Biochemist: The target is a DUF3240 family protein from Noviherbaspirillum: MTAPCDCLLTLVVPASIEDALLEHLAAHPEWADSLMVSHQDGMGKGAHLVTAMEKVRGRARMALVTMPMQAQQVDVLLASVRHQFPTPALSWWTVPLTAYGRSG

The starting antibody Fv, numbered sequentially along each chain, is: VH: EVQLVQSGAEVKKPGASVKVSCKASGYNSTYYNMHWVRQAPGQGLEWMGRINLYDGKANYAQKFQGRVTMTRDTSISTAYMELSRLRSDDTAVYYCARGYLDYWGQGTLVTVSS VL: QSVLTQPPSVSEAPRQRVTISCSGSSSNIGRDGVHWYQQLPGKAPKLLIYYNEYRKAGVSDRFSGSKSGTSASLAISGLQSEDEADYYCAALDSRLGIEVFGGGTKLTVL

In silico complex, binder last:
Amino acid sequence: MTAPCDCLLTLVVPASIEDALLEHLAAHPEWADSLMVSHQDGMGKGAHLVTAMEKVRGRARMALVTMPMQAQQVDVLLASVRHQFPTPALSWWTVPLTAYGRSG
Amino acid sequence: EVQLVQSGAEVKKPGASVKVSCKASGYNSTYYNMHWVRQAPGQGLEWMGRINLYDGKANYAQKFQGRVTMTRDTSISTAYMELSRLRSDDTAVYYCARGYLDYWGQGTLVTVSS
Amino acid sequence: QSVLTQPPSVSEAPRQRVTISCSGSSSNIGRDGVHWYQQLPGKAPKLLIYYNEYRKAGVSDRFSGSKSGTSASLAISGLQSEDEADYYCAALDSRLGIEVFGGGTKLTVL
């Protein structure tokens, strides 16, 4: 029996590593068994500009992966991502959840 | 299934070089680190370095700096470790391992003898 | 000379419980956690426990891991002769930017 989720973790990574990141997270359902993906253009310190077009525009295509989690497992998940993937463009935040549930 | 398959055993003379390959399959290896770890007979595990397969940047253990070169060929999902100026105490099994060392190759025995 | 410290050997009777210790520092075990590997003779290391306590899929629940501060333990309950192997702890050392290993512990089931 797992404790209920009490936070929402969002990871922000370059779109180029999205598929590898999702594969990694899918292999670790013990930390997060569901997630949502969205895409945005990133600017500033969080963007890692790679292509010539990105460097000209000053914007990078980013993947945002959002997961309900137990707060106590966030640090180990983040450690695993940094250890697995050598990207300098990882940023993240958490939001506390007052409630979490699923239908079914 | 994640698999790391290494090149076969090698016998070398002192002063030579050896290049070991590690072919990755069952996952997209381009975005992962690949580590090289060796084990001399009857000894423990010794980290040699890692290479970022995406950009080719490597970081080496200080002990091997200047003798080891790690490279990759992303078109065939393969990492390489080359060790030069071999001596008898380089006799070991050489392993590749990905990421947080969750999967390992089968090992490559390199024997250095005259 | 290993960065992480393990006893060189441990032994215990069949069906009993044994623990293997691993001592590190705040820049490795204390920050990034510890992994445990089983190495059977002539084989590559096999991941048993990752990030202190999580069991790799397919690994028996007789294996468990824990961490306290800069020290960690691997516990094996219900010992079987098949558990005879060398066991290594490992961690990322974030200050040095390297992977560090314990010296290995030979487990004998008497």

Structural biologist: All structures and binding outcomes here are computed predictions, not laboratory measurements.

Biochemist: Evaluate H:Y27N + L:Y54G, in the heavy and light chains respectively: better binder, worse, or equivalent?

Structural biologist: Worse, by prediction. L:Tyr54 lies against the target's Glu30, Trp31 and Val76 and hydrogen-bonds to its Gln73, while H:Tyr27 only grazes its Glu23. The candidate has no reliable placement. Losing the light-chain ring plausibly costs more, but the replacements come together. The starting sequence remains the working design.

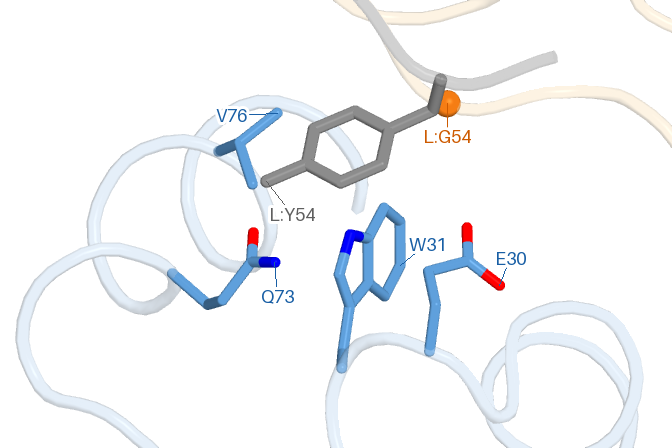
L:Y54G is shown with the old side chain gray, the new residue orange, and target Glu30, Trp31, Gln73 and Val76 blue. The close-ups each come from a single predicted structure, whose polar contacts are dashed; the text counts only contacts that most of the models share.

Biochemist: Does H:Y31V + L:L92Q strengthen the hold on the target?

Structural biologist: Yes, predicted binding strengthens. In CDR-H1, H:Tyr31 contacts target Ser16, Ile17 and Ala20, hydrogen-bonding to the Ser16 backbone. Valine instead nestles against Ile17 and Phe85, a greasy patch that may suit a compact side chain. L:Gln92 meets target His83 just as leucine does. Either replacement could be responsible, and both are kept.

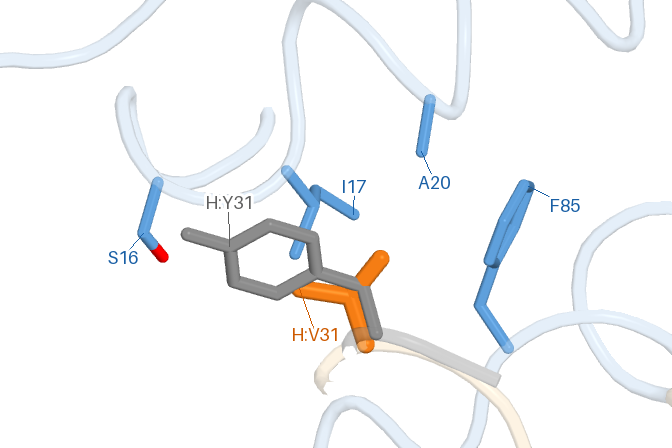
H:Y31V is shown with target Ser16, Ile17, Ala20 and Phe85.

Biochemist: Consider H:G99S + H:L101I. Does it raise, lower, or preserve binding?

Structural biologist: It lowers predicted binding sharply and is dropped. H:Gly99 brushes target His83 and Gln84, and H:Leu101 brushes His83. No dependable complex emerges. Both flank H:Tyr100, a major contact in CDR-H3, so added bulk or branching may distort that loop.

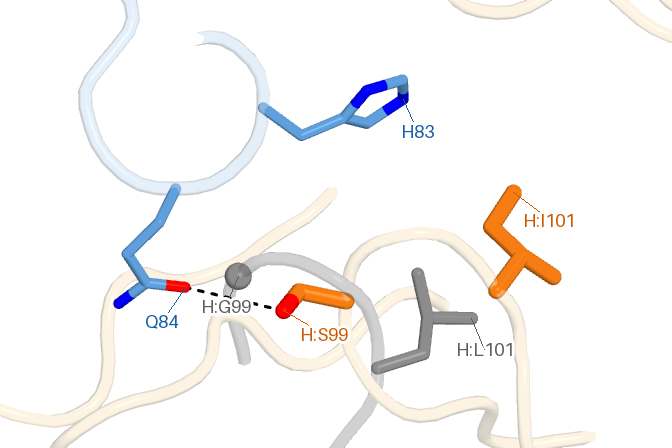
H:G99S + H:L101I is shown near target His83 and Gln84.

Biochemist: Is H:N52H + L:Y51R better, worse, or equivalent?

Structural biologist: Far worse in the prediction, so the working design stands. H:Asn52 rests on target Pro86. L:Tyr51 fits against target Trp31, Val76, Ala79 and Ser80 and hydrogen-bonds to His83. The new contacts are uncertain, but a charge probably suits that largely nonpolar surface poorly.

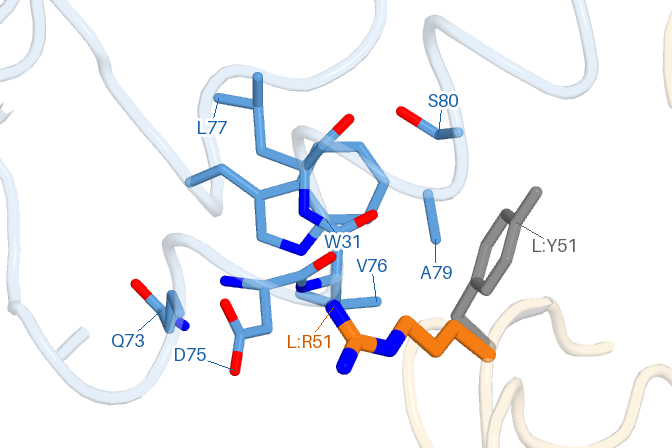
L:Y51R is overlaid on the earlier pose, near target Trp31, Val76, Ala79 and Ser80.

Biochemist: Does L:Y51E + L:Y54T strengthen binding?

Structural biologist: No, modelled binding gets much weaker, and neither is kept. This strips two CDR-L2 rings from target Trp31 and Val76, leaving no trustworthy arrangement. Glutamate and threonine presumably cannot cover those hydrophobic side chains as well.

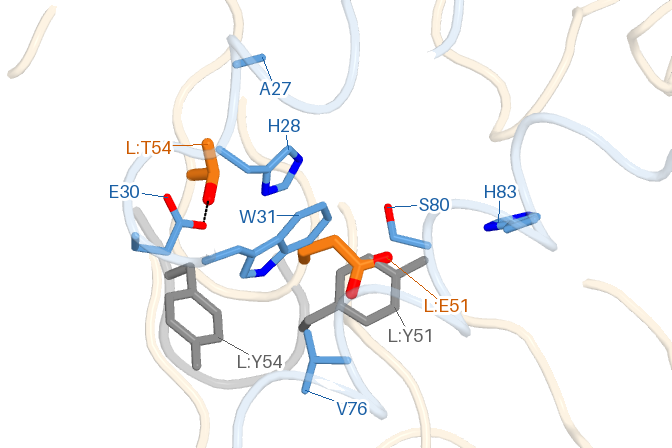
L:Y51E + L:Y54T is shown with target Glu30, Trp31, Val76 and His83.

Biochemist: Consider H:R98W + L:Y50Q. What happens to binding?

Structural biologist: It is predicted to fall steeply, so the candidate is discarded. H:Arg98 only skims target Gln84, whereas the framework residue L:Tyr50 hydrogen-bonds to target His28 and Glu30 and leans on His28 and Trp31. Without a credible new pose, I cannot apportion the loss.

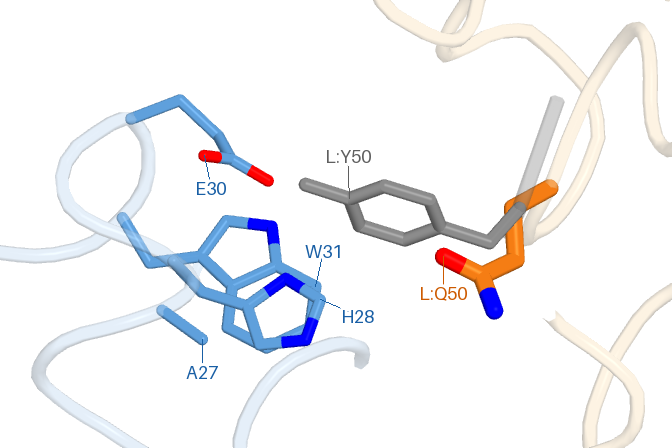
L:Y50Q is shown with target Ala27, His28, Glu30 and Trp31.

Biochemist: Evaluate H:G99L + L:Y54F against the working design.

Structural biologist: A much worse predicted binder, also set aside. Its placement is unresolved, though phenylalanine could in principle preserve the ring contacts with target Glu30, Trp31 and Val76. I suspect leucine crowds the glycine position near target His83 and Gln84, which would fit the serine result.

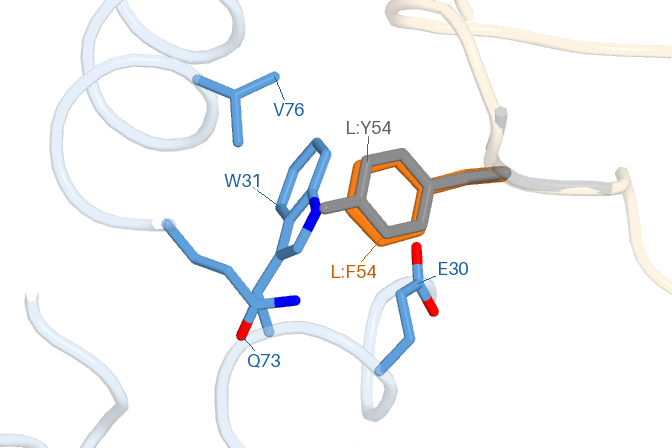
L:Y54F is overlaid on the earlier pose, beside target Glu30, Trp31, Gln73 and Val76.

Biochemist: Does H:N28K + H:T30S + H:N33V tighten the hold?

Structural biologist: Yes, computed binding improves, and all three carry forward. H:Val33 keeps asparagine's contact with target Pro86 and adds a backbone-to-backbone hydrogen bond with Gln84. H:Lys28 just reaches target Glu23, where asparagine has no lasting contact, and H:Ser30, like threonine, stays unengaged.

Nearby, H:Asn52 trades packing against target Pro86 for a hydrogen bond to its backbone, and H:Tyr54 gains one to target Ser16. Valine favors an extended backbone and may settle the loop, though its effect isn't isolated.

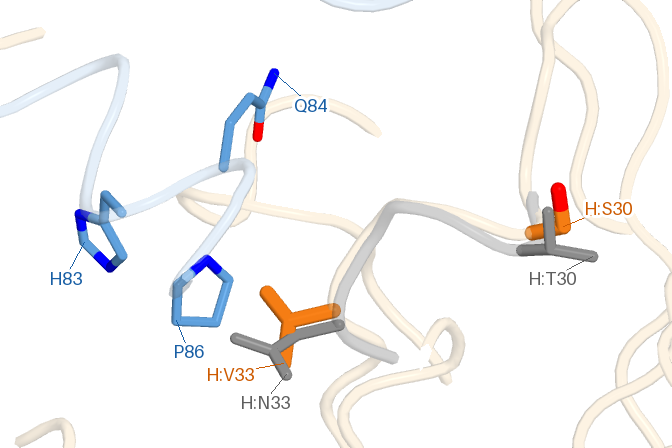
H:N33V + H:T30S is shown with target His83, Gln84 and Pro86.

Biochemist: Does L:Y50F + L:Y51Q raise, lower, or preserve binding?

Structural biologist: It greatly lowers expected binding and is not adopted. Phenylalanine lacks the hydroxyl that L:Tyr50 can offer target His28 and Glu30, and glutamine removes the ring beside target Trp31 and Val76. No convincing pose results, as with the other polar substitutes for L:Tyr51.

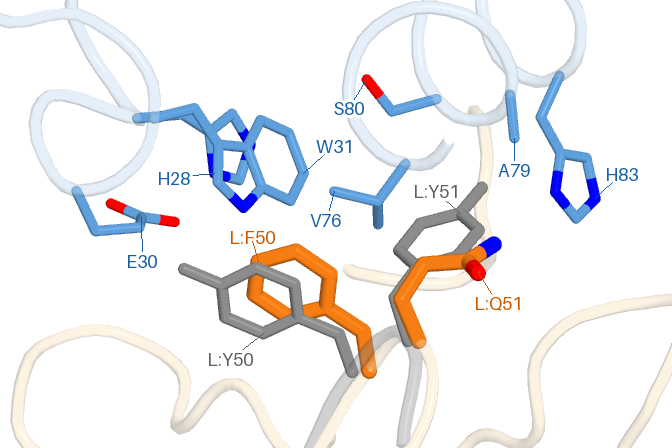
L:Y50F + L:Y51Q is overlaid on the earlier pose, near target His28, Glu30, Trp31 and Val76.

Biochemist: Evaluate H:N52L + L:Y54P: better, worse, or equivalent?

Structural biologist: Worse, as modelled, so nothing changes. Leucine touches target Pro86, but its side chain cannot make asparagine's hydrogen bond. Proline retains only target Glu30, giving up Trp31, Val76 and the Gln73 bond. The bonds from H:Val33 to target Gln84 and H:Tyr54 to target Ser16 also disappear.

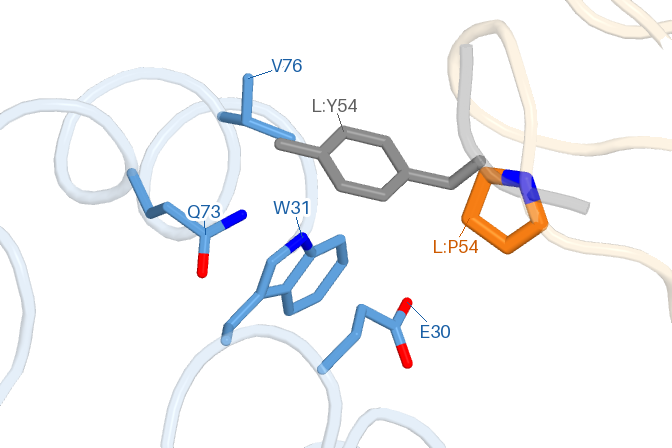
L:Y54P is shown with target Glu30, Trp31, Gln73 and Val76.

Biochemist: Does L:Y50G + L:Y51F strengthen binding?

Structural biologist: No, predicted binding stays roughly level, and the working design is retained. Glycine abandons target His28, Glu30 and Trp31. Phenylalanine still covers target Val76, Ala79 and Ser80, but loses Trp31 and the His83 bond. Hydrogen bonds from H:Val33, H:Tyr54 and L:Glu99 also go.

Perhaps in compensation, L:Asp32 gains a salt bridge to target Arg82 and a hydrogen bond to His83, and H:Asn52 regains packing against Pro86. So L:Tyr50 appears dispensable, at least in this pairing.

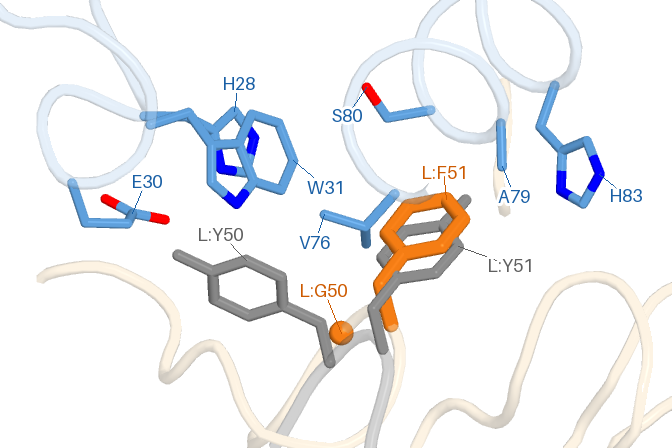
L:Y50G + L:Y51F is shown with target His28, Glu30, Trp31, Val76, Ala79 and Ser80.

Biochemist: Consider H:V31M + H:Y32H. Does binding rise, fall, or hold?

Structural biologist: It falls heavily in the prediction, and both are rejected. H:Val31 sits against target Ile17 and Phe85, and H:Tyr32 against target Ala20, Gln84 and Phe85. The candidate cannot be placed reliably. A longer methionine and a smaller, more polar ring may fit this patch badly.

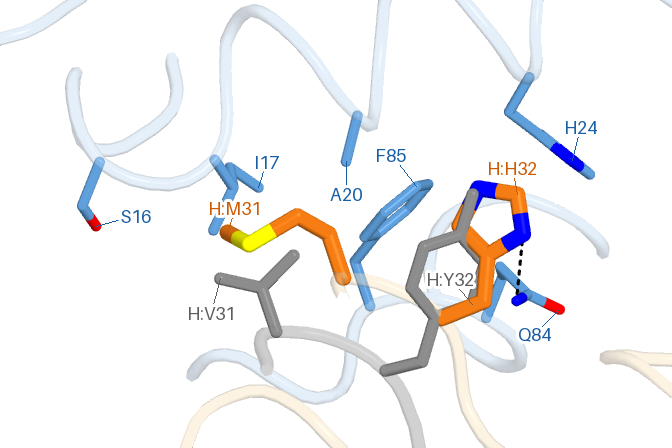
H:V31M + H:Y32H is shown with target Ile17, Ala20, Gln84 and Phe85.

Biochemist: How does H:Y27R + H:V31L + H:R98Q compare?

Structural biologist: It is predicted to be far worse and goes no further. H:Tyr27 and H:Arg98 make only glancing contact with target Glu23 and Gln84, respectively, but may support their loops. Leucine may overfill valine's place at target Ile17 and Phe85. With no clear pose, these remain guesses.

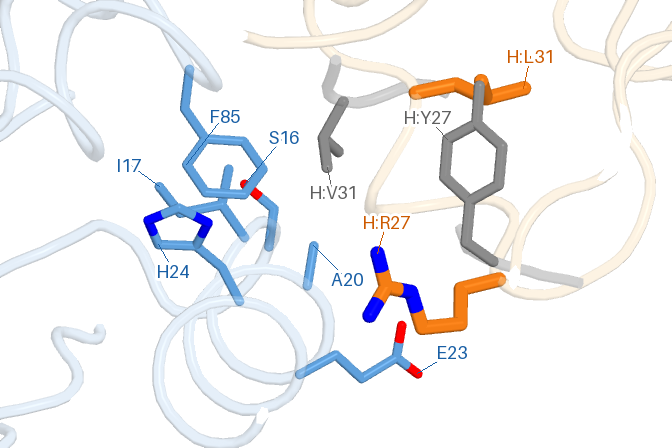
H:Y27R + H:V31L is overlaid on the earlier pose, near target Ile17, Glu23 and Phe85.

Biochemist: Does H:L101H + L:Y54H strengthen the hold?

Structural biologist: No, computed binding is much weaker, so neither stays. One histidine replaces a leucine at the edge of target His83. The other replaces the tyrosine spanning target Glu30, Trp31, Val76 and Gln73. The new geometry is uncertain, but reduced hydrophobic packing could explain the loss.

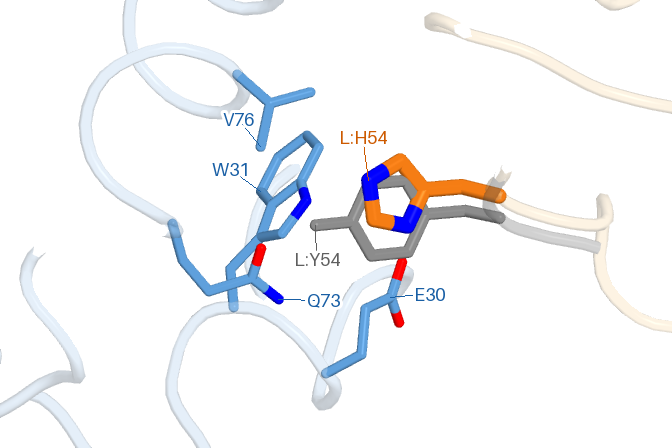
L:Y54H is shown with target Glu30, Trp31, Gln73 and Val76.

Biochemist: Consider L:R31G + L:V34P. Does it raise, lower, or preserve binding?

Structural biologist: It raises predicted binding, and both join the working design. Neither CDR-L1 position touches the target consistently, before or after, so their contacts don't explain the gain. Glycine and proline might change the loop's preferred shape.

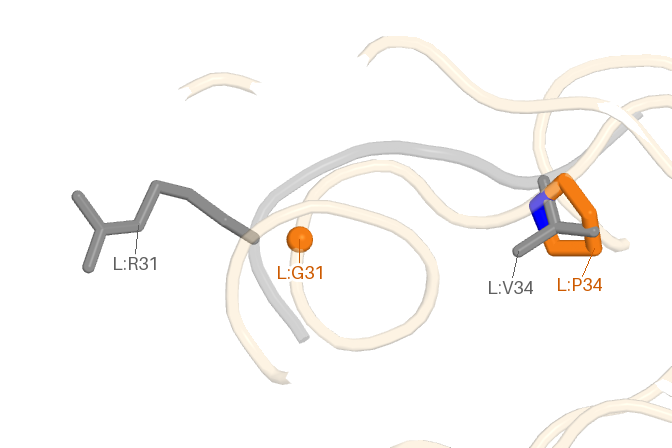
L:R31G + L:V34P is shown with no target residue close enough to draw.

Biochemist: Which design is best overall?

Structural biologist: The one carrying H:N28K + H:T30S + H:Y31V + H:N33V + L:R31G + L:V34P + L:L92Q. It is predicted to bind far better than the start, with moderate confidence in its interface.

Its sequence is: VH: EVQLVQSGAEVKKPGASVKVSCKASGYKSSVYVMHWVRQAPGQGLEWMGRINLYDGKANYAQKFQGRVTMTRDTSISTAYMELSRLRSDDTAVYYCARGYLDYWGQGTLVTVSS VL: QSVLTQPPSVSEAPRQRVTISCSGSSSNIGGDGPHWYQQLPGKAPKLLIYYNEYRKAGVSDRFSGSKSGTSASLAISGLQSEDEADYYCAAQDSRLGIEVFGGGTKLTVL

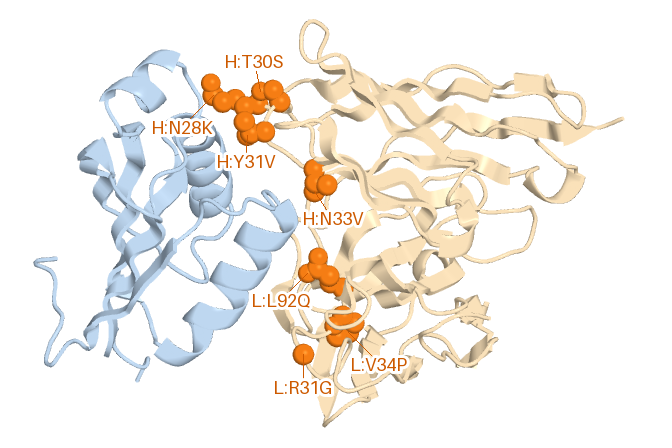
The final complex is shown with the target pale blue, the binder pale orange, and side chains that differ from the start as orange spheres.

Biochemist: What does this target want from a binder?

Structural biologist: On the heavy chain, the predictions favor compact hydrophobic residues: H:Val31 against target Ile17 and Phe85, and H:Val33 against Pro86, with the ring of H:Tyr32 between them. H:Tyr100, never itself replaced, spans target His24, His28, His83 and Gln84. Around these, H:Lys28 forms a salt bridge with target Asp19 in the final complex, while H:Asn52, H:Tyr54 and L:Glu99 hydrogen-bond to target Pro86, Ser16 and His83, respectively.

On the light chain, they favor aromatic cover over target Trp31 and Val76 from L:Tyr51 and L:Tyr54, with L:Tyr50 more negotiable. They argue against charged or amide substitutes for L:Tyr51, replacing L:Tyr54, enlarging H:Val31 or H:Gly99, and disturbing the other residues around H:Tyr100. Every candidate combines replacements, so each single-position preference remains an inference.